# Designing a binder for the ribosomal silencing factor RsfS

The target was RsfS from Lawsonella, a member of a protein family that binds the large ribosomal subunit and keeps it from joining the small one. The chain used may be one domain of the full protein.

Target sequence: MTASANAIEIATWAAQAADSKKADNIRILDVSERLAITDCFVIASADNERQVNAIVDGVEEALLKHKVKPVRREGGKEGRWILIDFVDVVVHVQHADEREFYGLDSLWKDCPEISWGSAVDAVTAGDAVEAEATEG

The binder was a minibinder of 85 residues, built mostly from helices.

Starting design: NRREELRRALAVMEESDDYEPVLMYARLLVFSSLPRAEVEAVRRSGEFTLESLRSMLESSDSVSAETRELIEEGLRIVERRAREQ

Folding the sequences together gives this model.
Amino acid sequence: MTASANAIEIATWAAQAADSKKADNIRILDVSERLAITDCFVIASADNERQVNAIVDGVEEALLKHKVKPVRREGGKEGRWILIDFVDVVVHVQHADEREFYGLDSLWKDCPEISWGSAVDAVTAGDAVEAEATEG
Amino acid sequence: NRREELRRALAVMEESDDYEPVLMYARLLVFSSLPRAEVEAVRRSGEFTLESLRSMLESSDSVSAETRELIEEGLRIVERRAREQ
Repeated sequence: MTASANAIEIATWAAQAADSKKADNIRILDVSERLAITDCFVIASADNERQVNAIVDGVEEALLKHKVKPVRREGGKEGRWILIDFVDVVVHVQHADEREFYGLDSLWKDCPEISWGSAVDAVTAGDAVEAEATEG
Repeated sequence: NRREELRRALAVMEESDDYEPVLMYARLLVFSSLPRAEVEAVRRSGEFTLESLRSMLESSDSVSAETRELIEEGLRIVERRAREQ
């Protein structure tokens, strides 16, 4: 894995912030060997545009508490696909339909995925049995 | 595998009617294909427009013919979507 420790820490904070805003399918990818501009992508999605915007705002707010500010933000105000560039980490937040259609994370599937821990992981280990029971 | 992923991205770009996602994919093609120093210089300027992407491609001597063709195909898709806006 070639992403810097600092980039991994920033990516982890962004993923945890996205999780706190109820983002779906949060992934951290080490893209450092394939992209010259950054070390990590964080990819997350939500079912509606307001939640996409809320996730973006939550990520920016959380990283600001760590003195990490974005250098640019791109994407339409419609909340379909927003990119936040933190230099060593780029965060992509997409409406779920756009994520499925464009397959952004599939484009980087050969890149290493970095594990991250939510505040709930230790508790969730016991709760994972409950989630499986929803199958019917 | 990287080339297959980029070609798949081009196919999705071709099927999309949306300008911004297509431009984002074109940037990924450029940024993953050009030397770090050239990409970092553009990053410092903050100019990630279609014009800046073309300028990077035109000024680079390091891009293989295959890679140049992929990037040019992506840029043509972007241009087509821009006209359809």

All structures and outcomes here were computed, not measured at the bench, and should be read as predictions.

In the starting model, the binder's helix 2 lay at the centre of the interface. P21, M24 and Y25 packed against the target's W81, with P21 and Y25 also reaching its Y102, while L28 met F41 and W108 and F31 met I37. On helix 1, V12 and E15 touched the target's F101, and S16, in the loop that follows, contacted F101 and Y102. On helix 3, R36, V39 and R43 lay along the target's A36 and I37. Charge mattered too: binder R27 paired with the target's E74, and R43 with its D85. Each mutant below was compared with the parent sequence, meaning the best design up to that point.

1. The first mutant carried V12A+P21D, and the pair was predicted to be strongly damaging, so the parent sequence stayed as it was. V12 had packed on the target's F101 and Y102, and P21 on W81 and Y102. With both replaced, the model gave no reliable placement of the binder. A smaller side chain and a charged one probably suited these aromatic surfaces poorly, but the pair cannot be split.

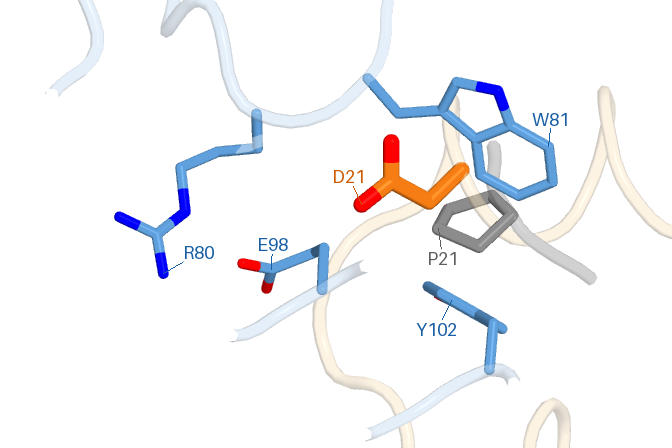
Close-up of P21D, with the old side chain gray, the new one orange and the target's R80, W81, E98 and Y102 blue. In every panel, a dashed line is a polar contact in that particular model; the discussion ignores those that don't recur across predictions.

2. N1S was predicted to be tolerated, with almost no change, and was not carried forward. N1, in the loop at the start of the chain, had hydrogen-bonded to the target's D110. S1 kept no lasting contact, which suggests that this polar bond contributed little.

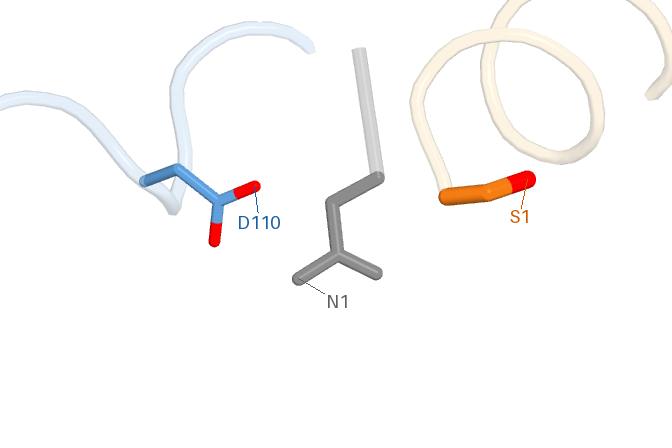
Close-up of N1S beside the target's D110.

3. E5N+V12Y was computed to be strongly damaging, and the parent sequence was kept. E5, on helix 1, had only grazed the target's L107, whereas V12 packed on F101 and Y102. No trustworthy pose came back for the mutant. The bulk of tyrosine may have been too much at position 12, though E5N could also have contributed.

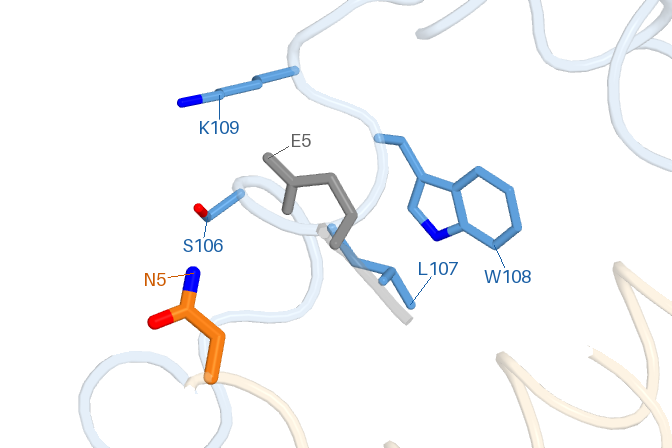
Close-up of E5N, laid onto the earlier design's pose, near the target's S106, L107, W108 and K109.

4. S32P, a single replacement on helix 2, was expected to be strongly damaging, and it was dropped. The binder's S32 made only slight contact with the target's R34 and L35, so little was at stake at the surface itself. Proline fits poorly inside a helix, and a disturbed helix 2 is the likeliest reason that the model lost confidence in the complex.

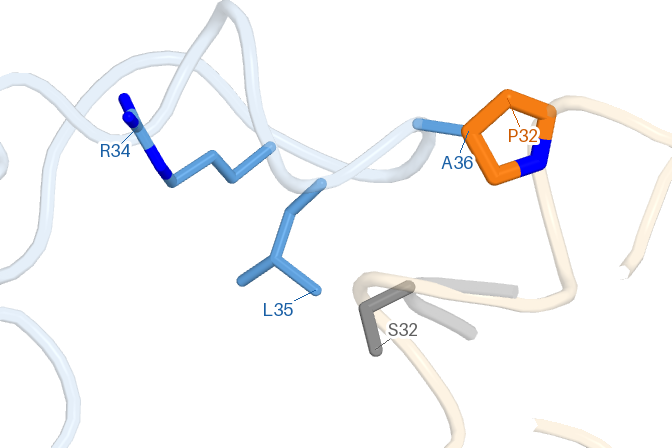
Close-up of S32P, laid onto the earlier design's pose, near the target's R34, L35 and A36.

5. S16F was predicted to be plainly damaging, and the parent sequence did not change. S16 had packed on the target's F101 and Y102 and hydrogen-bonded to Y102. The phenylalanine side chain is much larger and cannot form that bond, which probably explains why the binder could no longer be placed with confidence.

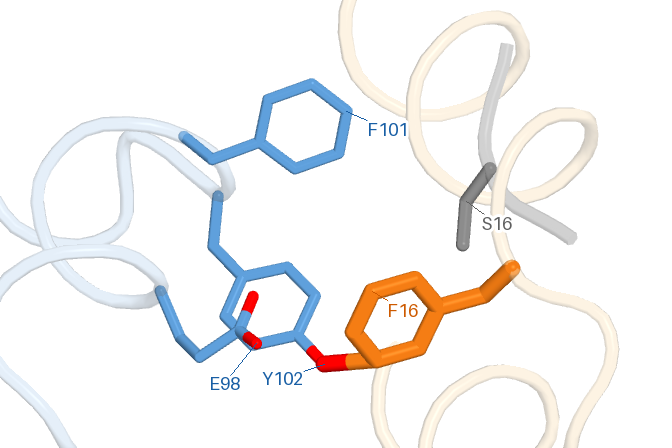
Close-up of S16F with the target's E98, F101 and Y102.

6. V12E+R36H came next, and the model judged the pair strongly damaging, so neither was kept. V12 had packed on the target's F101 and Y102, and R36, on helix 3, had packed on A36 and hydrogen-bonded to the backbone of S32 and A36. The mutant's pose was too uncertain to read. A charge at position 12 probably sat badly against the aromatic rings, but the share owed to R36H is unknown.

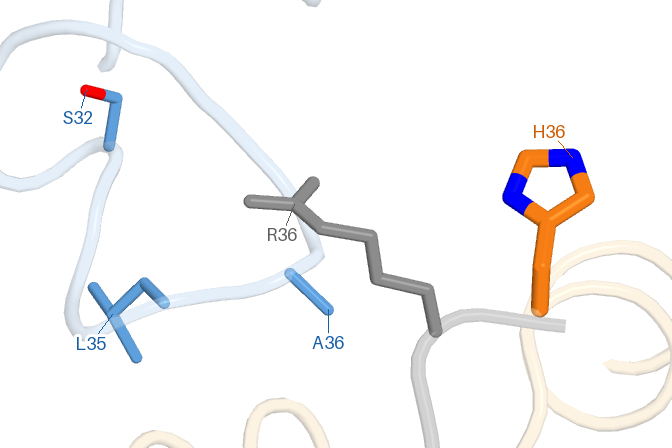
Close-up of R36H, laid onto the earlier design's pose, near the target's S32, L35 and A36.

7. E20D+R27Q was predicted to be strongly damaging, and the parent sequence stood. E20 had hydrogen-bonded to the backbone of the target's G76, and R27 had formed a salt bridge with its E74. Glutamine has no charge with which to keep that salt bridge, a plausible cause of the loss of a dependable pose. The shorter acid at position 20 may also have played a part.

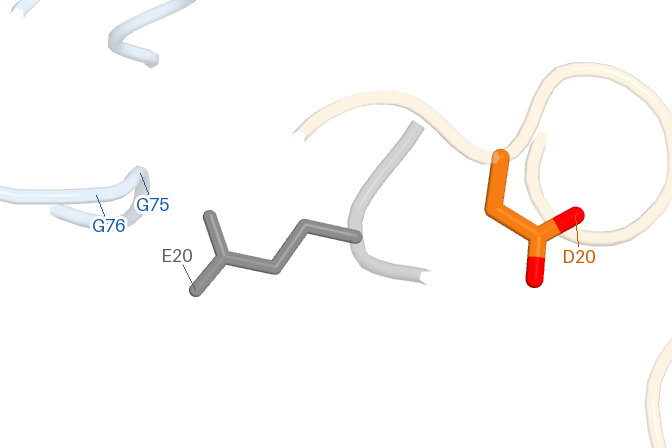
Close-up of E20D, laid onto the earlier design's pose, near the target's G75 and G76.

8. P21Y+M24R was predicted to be advantageous, and both replacements entered the parent sequence. Y21 kept the contacts with the target's W81 and Y102, added R80, and hydrogen-bonded to the backbone of W81. R24 still packed on E74 and W81, reached L83, hydrogen-bonded to the backbone of E74 and W81, and formed a salt bridge with E74. The added polar and charged contacts probably helped, though the two cannot be separated here.

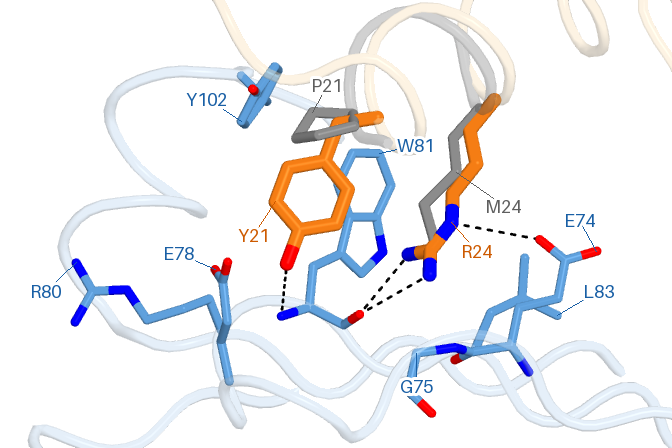
Close-up of P21Y and M24R with the target's E74, G75, E78, R80, W81, L83 and Y102.

9. R2L was predicted to be highly advantageous and was carried forward. Position 2, on helix 1, made no lasting contact with the target before or after. Its neighbours did change: E5 now packed on the target's W108, and R8 packed on L107 and hydrogen-bonded to its backbone, while R8 was no longer crowded by the like charge of K109. These shifts accompany the gain, but the contacts do not show how L2 caused it.

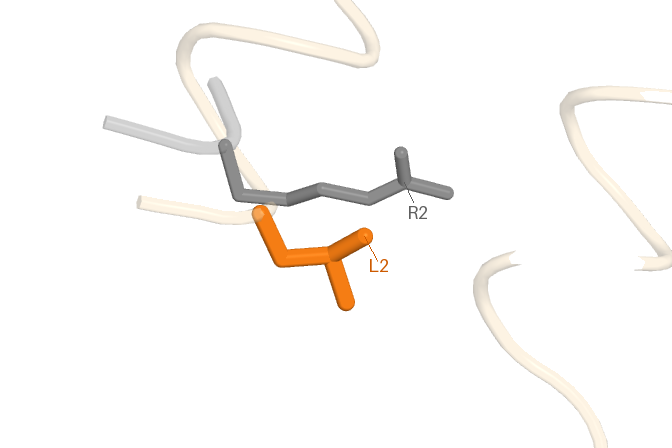
Close-up of R2L, with no target residue near enough to be drawn.

10. Y21Q+R43Y was computed to be strongly damaging, and the parent sequence kept Y21 and R43. Q21 still touched the target's W81 and Y102, and bonded to Y102, but lost the hydrogen bond to the backbone of W81. Y43 packed on I37 and bonded to D85, in place of the arginine's contacts with I37 and V87. E5 and R8 also lost their contacts with W108 and L107. Losing the aromatic ring at position 21 may have been the main cost, but this pair alone could not settle it.

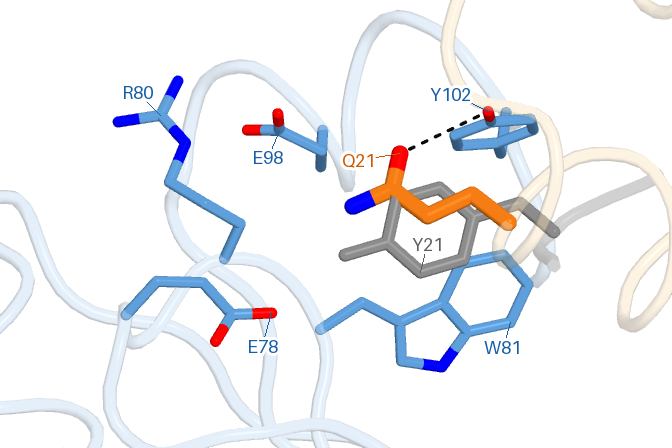
Close-up of Y21Q with the target's E78, R80, W81, E98 and Y102.

11. R43Y+M56A was predicted to be advantageous, and both replacements joined the parent sequence. R43, on helix 3, had packed on the target's I37 and V87 and hydrogen-bonded to the backbone of I37. Y43 packed on I37, V87 and D85 and hydrogen-bonded to D85. Tyrosine can offer both a ring and a polar group, which may suit this mixed patch. Position 56, on helix 4, touched nothing on the target either way, so its share is unknown.

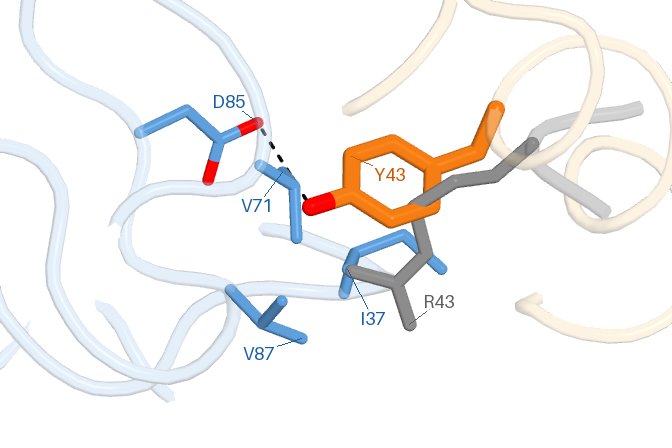
Close-up of R43Y with the target's I37, V71, D85 and V87.

12. R24M, which put back the original methionine, was predicted to be strongly damaging, so R24 stayed. M24 still packed on the target's E74, W81 and L83, but the salt bridge with E74 and the hydrogen bonds to the backbone of E74 and W81 were gone. Since the packing survived, the arginine's charge and polarity were probably what counted.

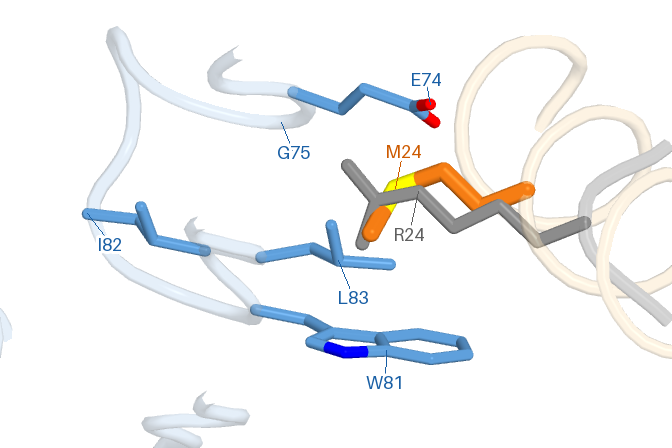
Close-up of R24M with the target's E74, G75, W81, I82 and L83.

13. A9L+Y25I was expected to be strongly damaging, and the parent sequence was unchanged. Y25, on helix 2, had packed on the target's W81 and Y102 and hydrogen-bonded to the backbone of Y102. I25 held no steady contact, and the whole binder shifted on the target. Isoleucine has neither the ring nor the hydroxyl of tyrosine, a likely cause, although A9L may have contributed.

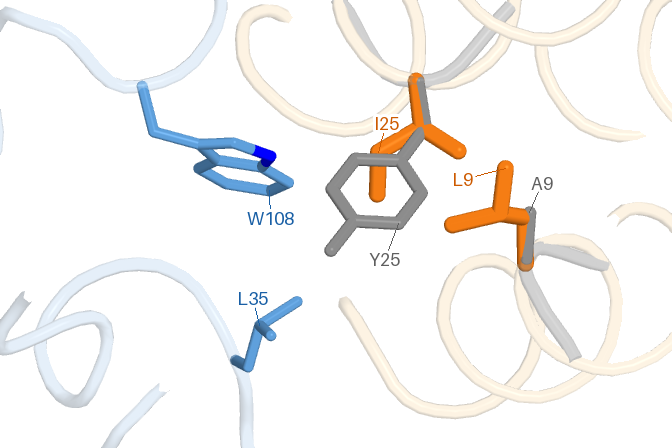
Close-up of A9L and Y25I, with the old binder laid onto the new pose, near the target's L35 and W108.

14. L28A, made alone, was predicted to be strongly damaging, and leucine was retained. L28 had packed on the target's L35 and W108. Alanine is much smaller, so it probably left that nonpolar contact unfilled, and no dependable pose emerged.

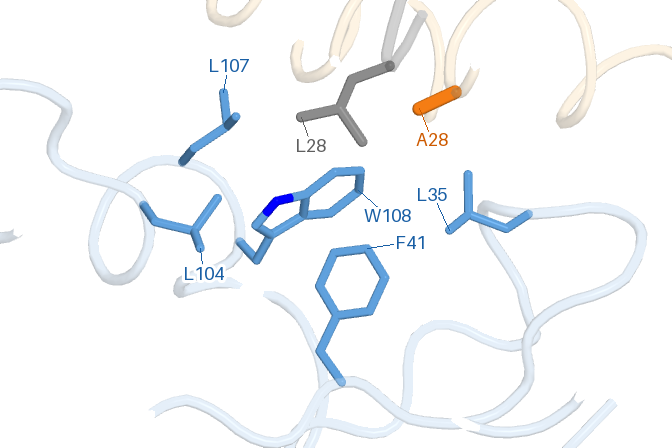
Close-up of L28A with the target's L35, F41, L104, L107 and W108.

15. Y21L was modelled as strongly damaging, and Y21 remained in the parent sequence. The tyrosine had packed on the target's W81 and Y102 and hydrogen-bonded to the backbone of W81. Leucine is nonpolar but has neither a ring nor a group to make that bond, which may be why the model could not settle on a pose.

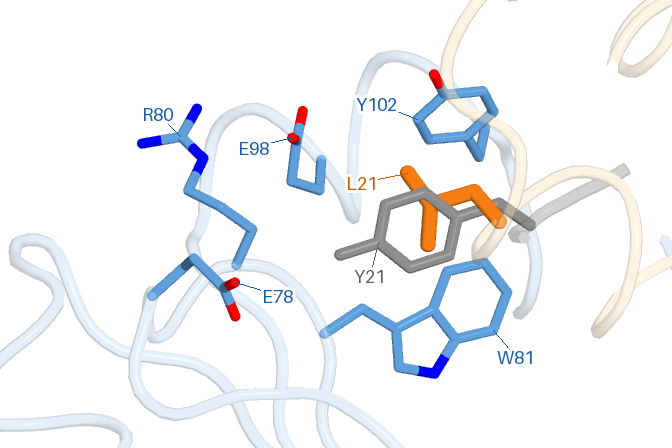
Close-up of Y21L with the target's E78, R80, W81, E98 and Y102.

16. A26L, on helix 2, was predicted to be plainly damaging and was not kept. Neither A26 nor L26 made a steady contact with the target, so the interface contacts do not explain the loss.

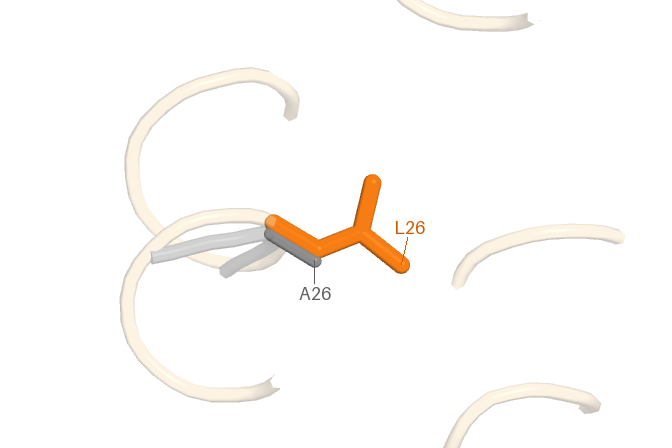
Close-up of A26L, with no target residue near enough to be drawn.

17. E20T+L34V was predicted to be strongly damaging, and the parent sequence stayed. E20 had sat near the like charge of the target's E78, and L34, in a loop, had only brushed its A36. Neither new residue made a steady contact. Removing the like charge brought no visible benefit; instead, R24 lost contacts with E74, and V39 lost its packing on I37. The contacts do not show which replacement was responsible.

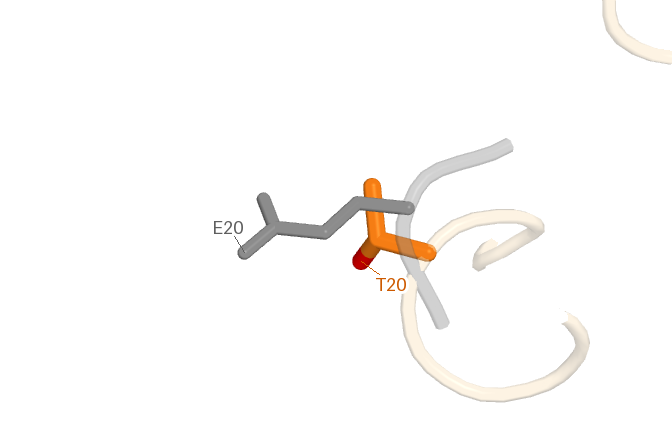
Close-up of E20T, with the old binder laid onto the new pose and no target residue near enough to be drawn.

18. L2I was predicted to be tolerated, with about the same result, and L2 was kept. Neither side chain made a steady contact with the target. Both are nonpolar and similar in size, which fits the small effect.

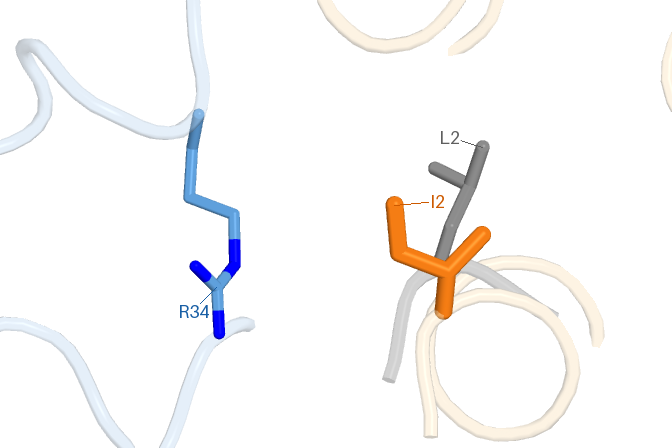
Close-up of L2I near the target's R34.

The best design overall was therefore the starting sequence with R2L, P21Y, M24R, R43Y and M56A, and it was predicted to be far better than the start.

Final design: NLREELRRALAVMEESDDYEYVLRYARLLVFSSLPRAEVEAVYRSGEFTLESLRSALESSDSVSAETRELIEEGLRIVERRAREQ

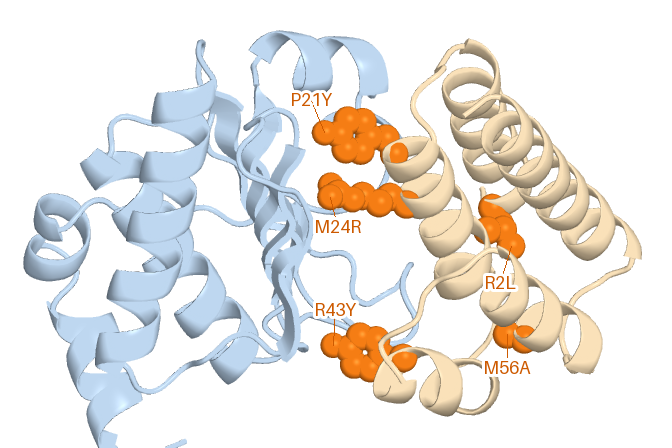
The whole final complex, with the target pale blue, the binder pale orange, and the side chains that differ from the start shown as orange spheres.

What did this target want from a binder? The predictions favor a helix 2 that meets the target's W81 and Y102 with aromatic side chains which can also hydrogen-bond. Tyrosine did this at position 21, where leucine alone was strongly damaging; glutamine and aspartate also failed, each alongside another replacement. Y25 appears to play a similar role, though it was tested only in a pair. Position 24 favors arginine, which can answer the acidic E74, and R27 probably helps there too. Position 28 needs a nonpolar side chain larger than alanine, against L35 and W108.

Around this core, position 16 favors a small polar residue over a bulky ring. Valine at position 12 looks well suited, since alanine, tyrosine and glutamate all appeared in failed mutants, though never alone. At position 43, tyrosine seems to suit I37, V87 and D85, with the doubt that M56A came with it. Position 2 favors a nonpolar residue, for reasons the contacts leave open. The predictions advise against proline at position 32 and against leucine at position 26, even though neither position makes much contact with the target.